Designing a minibinder for an SsgA family regulator

The target is an SsgA family sporulation/cell division regulator from Kitasatospora sp. MMS16-BH015.

Target sequence: MVGGEVGCRLYWLSVRMTMRLLVVETWHELEVECQYWPEDPYAVLLDFGTGRTEWILSREVLTAGLVGPAGEGDVHVEPADGGRVHVALGRGERVALLSLPADGLDRFLAETRELVPPGAEPGRIDWDLCIRELLSA

Starting minibinder: VLEILENLPVEVFAAIVEYDGYRIVLRAYRSGPDIFFELYLFDADGRILARRRYDRRGYRRFLFRLFRR

Every structure and binding outcome here comes from computation, and none has been measured.

Q: The starting design is the incumbent, the best so far. What happens when it takes R to L at position 56 and L to I at position 66? In its second helix, R56 forms a salt bridge with target E54, while L66 rests against target I125, L129 and C130 and shares a backbone hydrogen bond with D126.

A: Predicted binding is about the same, so the incumbent stays. Binder L56 still touches target E54 without the charge pairing, and I66 keeps the leucine's contacts. The salt bridge appears dispensable.

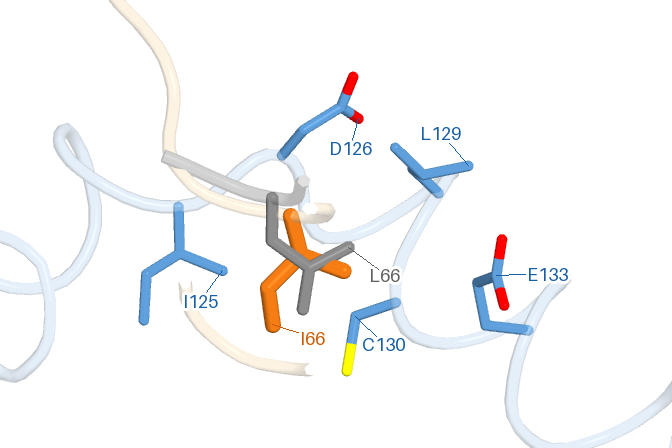
L to I at position 66 beside target I125, L129 and C130, with the old side chain gray, the new one orange and target residues blue. Each close-up shows one of several predicted models, with close polar atoms joined by dashes; the description keeps to bonds found in a majority of the models.

Q: How does the binder fare with L to K at position 8, E to Y at position 11 and L to F at position 66? Loop residue L8 lies against target W55, L89, R94 and A96, first-strand E11 hydrogen-bonds through its backbone to target D74, and L66 meets target I125, L129 and C130.

A: The predicted loss is large, and the mutations are dropped. Binder K8 gives up target W55 and L89, Y11 has no steady contact, and F66 trades I125 for E133. Putting a charge in an oily site, losing backbone bonds or adding bulk could each be responsible.

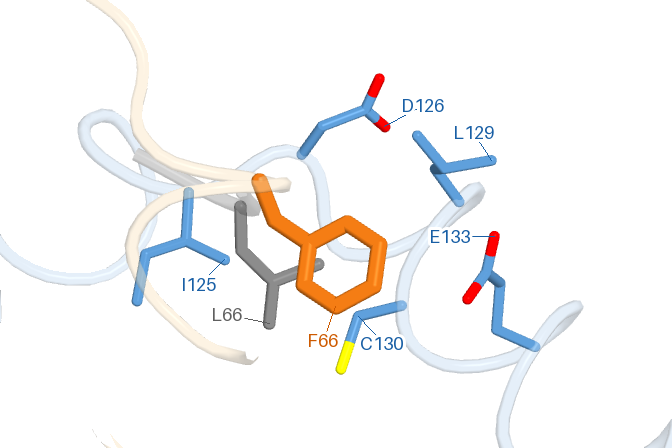
L to F at position 66, near target I125, L129, C130 and E133.

Q: What about L to I at position 41 and A to S at position 50? The binder's third-strand L41 touches target I131, L134 and L135, and its fourth-strand A50 touches L134.

A: The prediction hardly moves, and neither is kept. Binder I41 covers the same hydrophobic patch, while S50 meets target L135 and hydrogen-bonds to the L134 backbone. Such conservative swaps seem to be tolerated on this target helix.

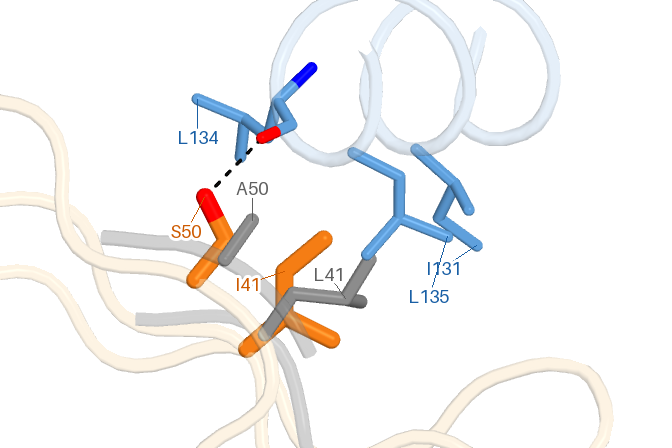
L to I at position 41 and A to S at position 50, with target I131, L134 and L135.

Q: What follows from Y to L at position 22 with L to I at position 66? Y22, in the binder's second strand, contacts target I131, and L66 sits against target I125, L129 and C130.

A: The pair is predicted to improve binding, and this design becomes the incumbent. Both new residues keep the old partners, and binder D20 no longer lies close to the like-charged target D128. Leucine may suit the oily I131 better than tyrosine does, since I66 brought no gain in the first trial, but neither mutation is tested alone.

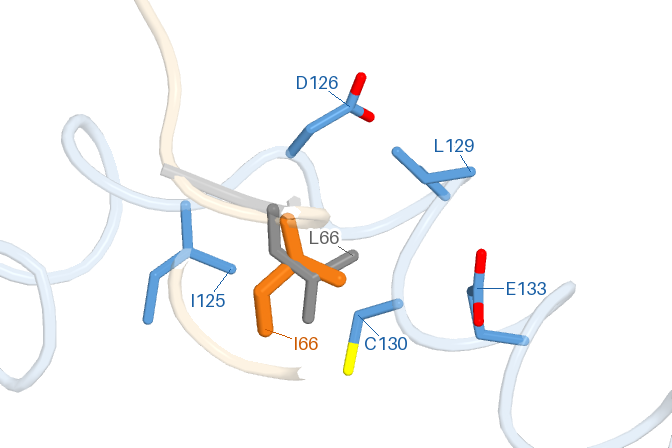
L to I at position 66, alongside target I125, D126, L129 and C130.

Q: How do F to A at position 13 and Y to L at position 59 compare? In the incumbent, first-strand F13 lies against target E72 and G73, and second-helix Y59 touches and hydrogen-bonds to target D40.

A: They come out far behind in the prediction and are discarded. The binder cannot be placed on the target with confidence, so there are no new contacts to interpret. Losing either aromatic ring might weaken the interface or the binder's own fold.

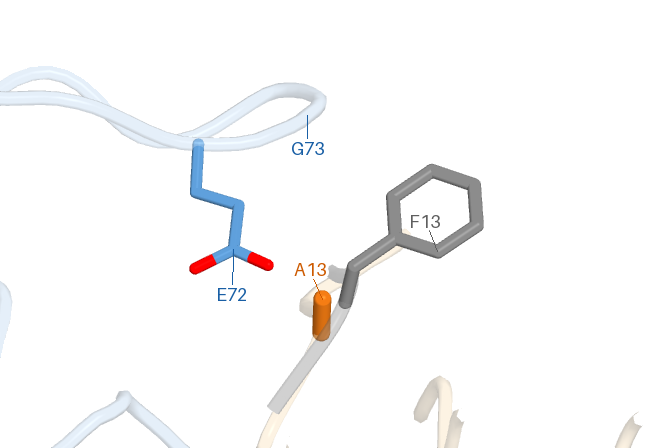
The site of F to A at position 13, by target E72 and G73.

Q: What is the effect of V to S at position 12, A to K at position 15 and F to A at position 67? On the binder's first strand, V12 touches target V75 and A15 touches target Y42. In its tail, F67 meets target P38, E39 and R124.

A: Together they are computed to be favorable, and all three enter the incumbent. Binder S12 touches target W55 and hydrogen-bonds to the I56 backbone, K15 stays by Y42, and A67 retains only E39. Binder F13 now lies against target Y42, A43 and I56. The serine may help seat the strand, though credit belongs to the set.

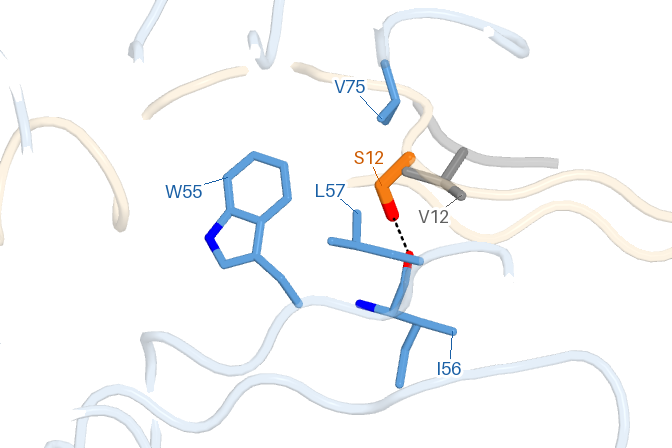
V to S at position 12, among target W55, I56, L57 and V75.

Q: Suppose the binder takes S to G at position 12 and F to Y at position 37? S12 touches target W55 and bonds to the I56 backbone, and third-strand F37 also contacts I56.

A: This is predicted to impair binding, so the incumbent stands. Binder Y37 still meets target I56, but G12 only grazes its surroundings and lacks the hydrogen bond. That loss, or glycine's flexibility within a strand, is a plausible cause, although the added hydroxyl at 37 could contribute.

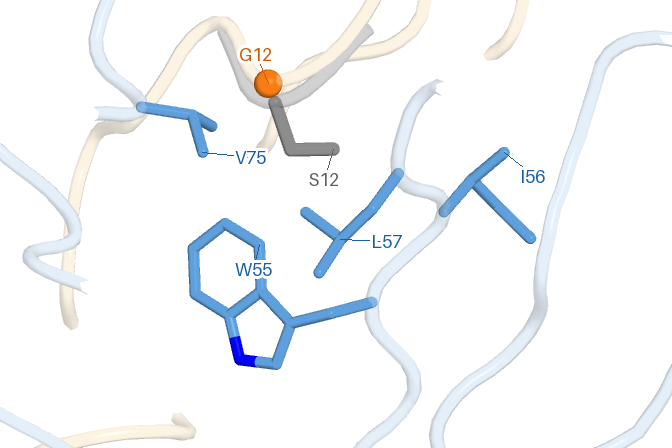
S to G at position 12, near target W55, I56, L57 and V75.

Q: What comes of V to I at position 10 and F to I at position 37? The binder's first-strand V10 contacts target W55 and D74, and F37 contacts target I56.

A: Predicted binding stays level, and neither is adopted. Binder I10 additionally reaches target L89 and G90, and I37 holds on to I56. Extra contact need not bring a gain, and position 37 seems not to require a ring.

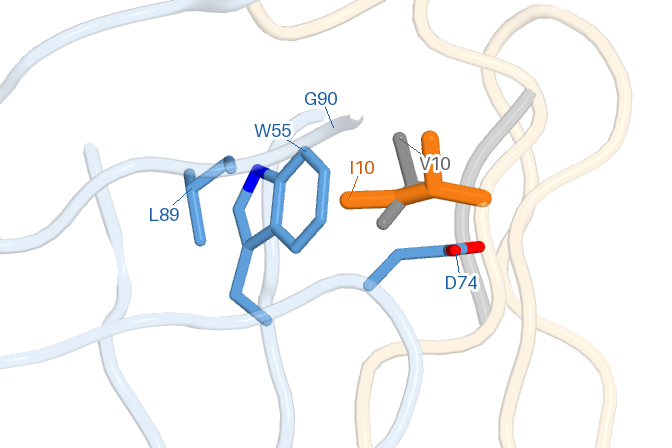
V to I at position 10, with target W55, D74, L89 and G90.

Q: How about E to L at position 11 and R to D at position 60? Binder E11 bonds through its backbone to target D74, and second-helix R60 leans on target W37.

A: There is no clear predicted change, and the incumbent remains. Binder L11 keeps the backbone bonds and adds target G73, while D60 has no steady partner. Position 11 probably contributes mainly through its backbone.

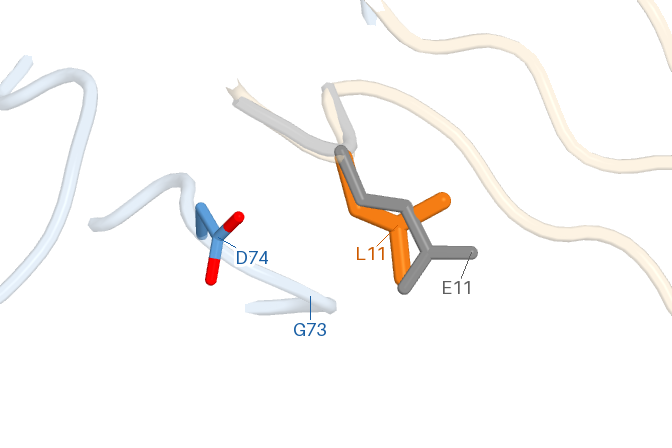
E to L at position 11, beside target G73 and D74.

Q: What do F to I at position 62 and R to W at position 68 do? In the binder's second helix, F62 touches target C130, E133 and L134. Tail residue R68 runs along target R124 to D126, hydrogen-bonding to the R124 and I125 backbones and forming a salt bridge with D126.

A: The result is a predicted tie, so both are set aside. Binder I62 retains only target E133. W68 loses the salt bridge but preserves the hydrogen bonds, which may matter more than the charge.

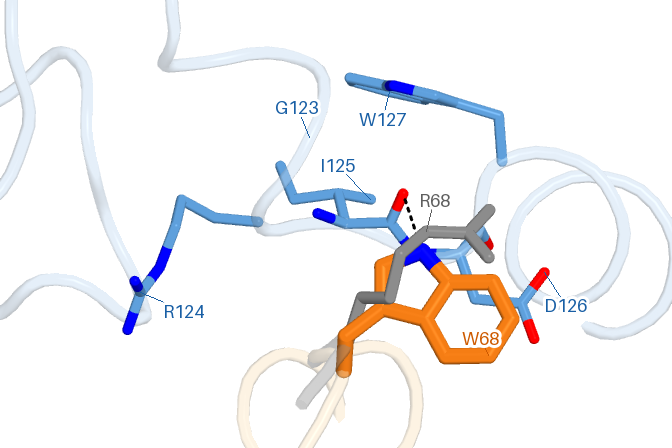
R to W at position 68, along target R124, I125 and D126.

Q: What if the mutations are L to Q at position 41 and R to K at position 56? Binder L41 contacts target I131 and L135, and R56 pairs with target E54.

A: A predicted loss follows, and they are not kept. Binder K56 maintains the salt bridge, and Q41 meets the same partners as before. A polar amide against two oily side chains is the likelier problem, given that isoleucine was tolerated there.

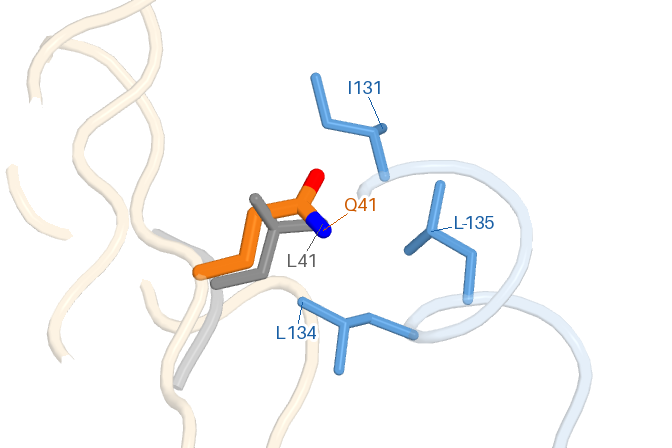
L to Q at position 41, facing target I131, L134 and L135.

Q: Where do A to Q at position 14, I to Y at position 24 and R to Y at position 56 lead? The binder's first-strand A14 brushes target E72, second-strand I24 touches target W127 and I131, and R56 pairs with target E54.

A: Binding is predicted to be much the same, leaving the incumbent in place. Binder Q14 gains a backbone hydrogen bond to target E72, Y24 keeps W127 and exchanges I131 for C130 and L134, and Y56 rests on E54. Again the salt bridge looks optional.

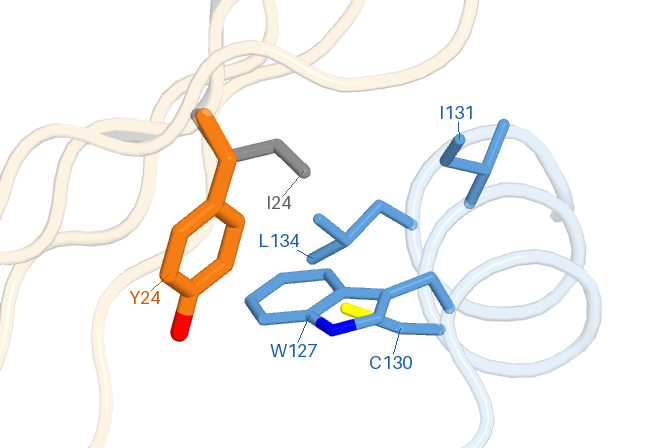
I to Y at position 24, with target W127, C130, I131 and L134.

Q: How does the design respond to A to N at position 28 and R to L at position 68? Second-strand A28 just reaches target I56, while R68 bonds to the target's R124 and I125 backbones and pairs with D126.

A: The combination is computed to be unfavorable and is dropped. Binder L68 loses the salt bridge and also the bond to target I125, which tryptophan kept. N28 makes little contact, and binder F13 and I35 come away from target I56. Either disturbance could explain the result.

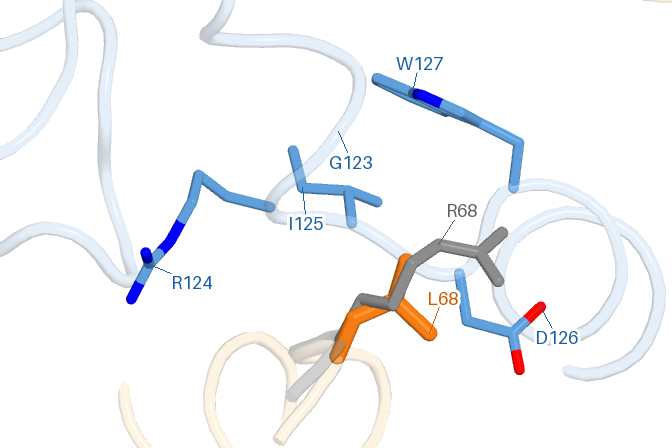
R to L at position 68, next to target R124, I125 and D126.

Q: What results from P to A at position 9 and I to R at position 66? Binder loop residue P9 skims target D74 and R94, and I66 nestles against target I125, L129 and C130.

A: The prediction shows a large loss, and the incumbent holds. Binder A9 only grazes target D74. R66 gains a salt bridge with E133 but leaves I125 and C130, probably a poor exchange for hydrophobic packing. Removing the proline may also loosen the loop.

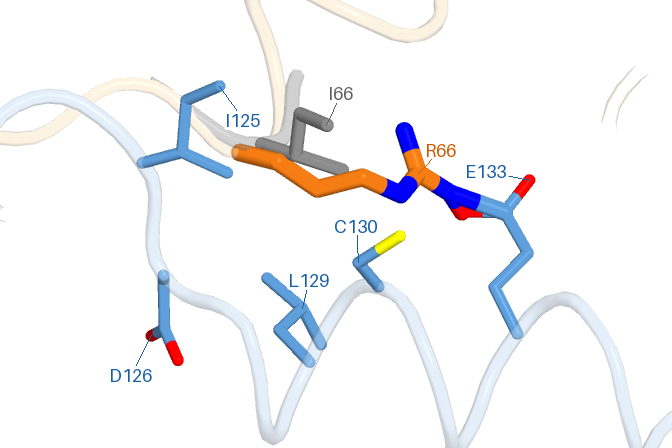
I to R at position 66, among target I125, L129, C130 and E133.

Q: What happens with V to H at position 10 and R to H at position 65? Binder V10 touches target W55 and D74, and second-helix R65 forms a salt bridge with target E133.

A: The two designs are about even in the prediction, so nothing is carried forward. Binder H10 swaps target W55 for L89, and H65 hydrogen-bonds to E133, which may be an adequate substitute for the salt bridge.

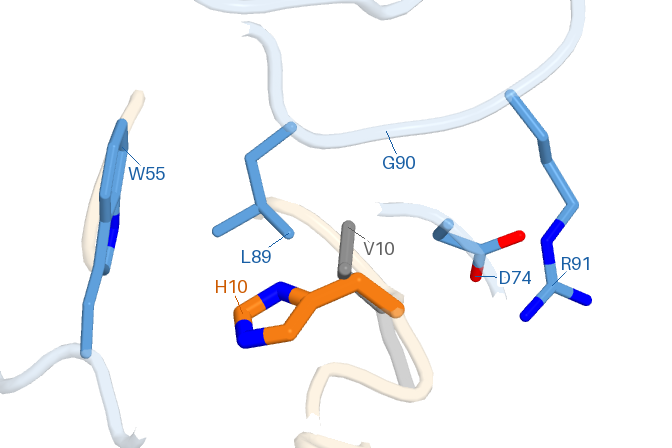
V to H at position 10, near target W55, D74 and L89.

Q: What about S to D at position 12 with A to F at position 67? Binder S12 touches target W55 and bonds to the I56 backbone, and A67 touches target E39.

A: This pair comes out behind in the prediction and is discarded. Binder F67 regains target P38 and R124, while D12 keeps the hydrogen bond but loses W55. A charge may be unwelcome among these largely hydrophobic neighbours, though the restored phenylalanine could share the blame.

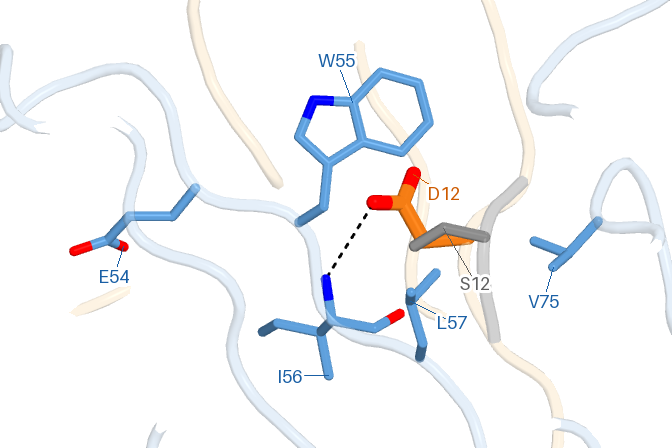
S to D at position 12, with target E54, W55, I56 and V75.

Q: How do F to W at position 37 and Y to W at position 59 fare? Binder F37 contacts target I56, and Y59 hydrogen-bonds to target D40.

A: Predicted binding is essentially unchanged, and the incumbent stays. Both tryptophans preserve these interactions. Like tyrosine, and unlike the leucine tried at 59, tryptophan has a side chain that can donate a hydrogen bond to a carboxylate.

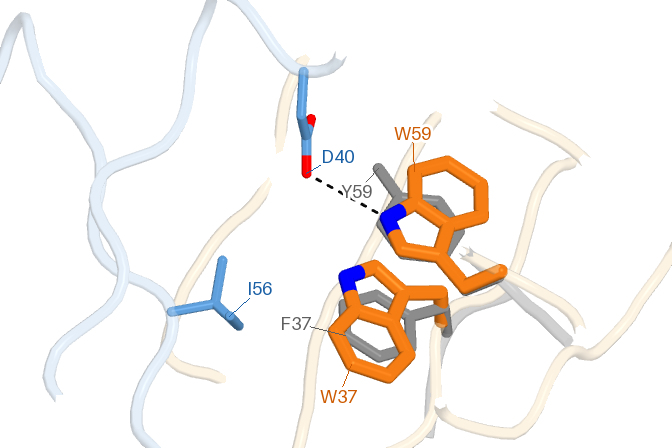
F to W at position 37 and Y to W at position 59, with target I56 and D40.

Q: What is the outcome of E to I at position 11 and I to F at position 66? Binder E11 makes backbone bonds to target D74, and I66 contacts target I125, L129 and C130.

A: They are predicted to impair binding greatly and are not kept. Binder I11 preserves the backbone bonds, whereas F66 again abandons target I125 for E133. Every design with F or R at 66 loses I125 and suffers a large predicted loss, suggesting a site sized for leucine or isoleucine, though each carries other mutations.

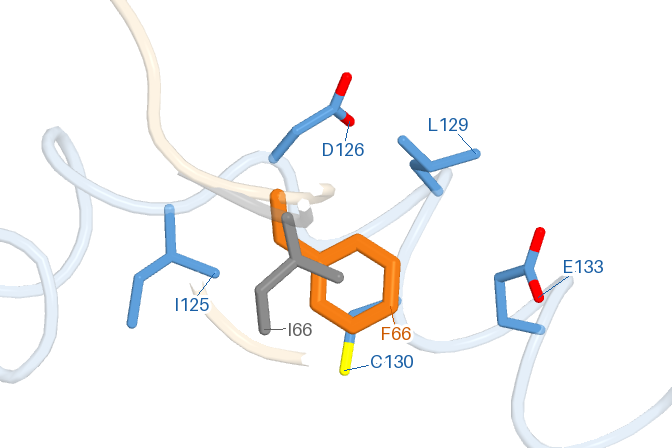
I to F at position 66, beside target I125, L129, C130 and E133.

Q: What do V to A at position 10 and I to L at position 35 bring? Binder V10 touches target W55 and D74, and third-strand I35 touches target I56.

A: They bring a predicted gain, and the design becomes the incumbent. Binder A10 keeps both partners, L35 adds target E54, and binder A28 settles against target I56. A smaller residue at 10 or a reshaped one at 35 may let the strands fit more snugly, but their effects cannot be separated.

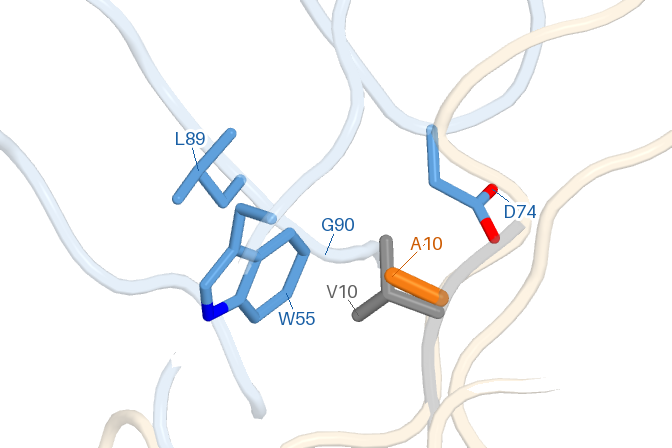
V to A at position 10, with target W55, D74, L89 and G90.

Q: Which design is best overall?

A: This last incumbent, which has a confidently modelled interface and comes out far ahead of the start in the prediction. It carries A10, S12, K15, L22, L35, I66 and A67.

Final minibinder: VLEILENLPAESFAKIVEYDGLRIVLRAYRSGPDLFFELYLFDADGRILARRRYDRRGYRRFLFRIARR

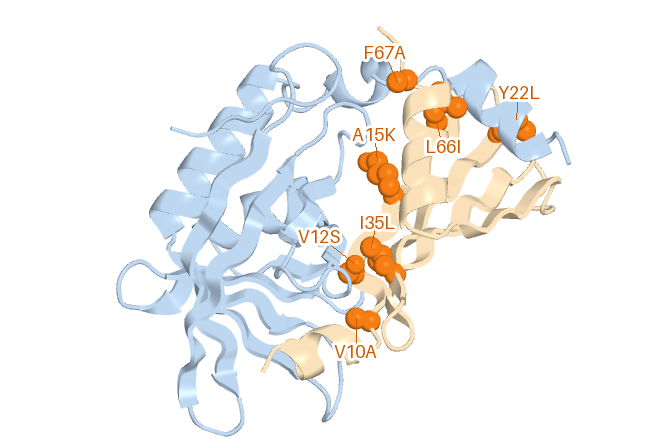
The whole final complex, with the target pale blue, the binder pale orange and side chains that differ from the start as orange spheres.

Q: What does this target want from a binder?

A: Since mutations are always tested in groups, these preferences are inferences. Along the target's helical stretch from R124 to L135, the predictions favor hydrophobic cover: leucine or isoleucine at binder position 66, reaching target I125, and aliphatic residues at binder 22 and 41 against target I131. Binder 68 does best keeping its hydrogen bonds to the target backbone, as arginine and tryptophan do.

Around target W55, I56 and D74, the predictions favor serine at binder 12, alanine at 10 together with leucine at 35, and intact backbone bonds at 11. It also seems prudent to retain binder L8 and F13, along with an aromatic hydrogen-bond donor at 59 for target D40.

Salt bridges from binder 56, 65 and 68 appear replaceable. The predictions argue against phenylalanine or arginine at binder 66, glycine or aspartate at 12, and polar or charged side chains at the oily sites occupied by 8 and 41.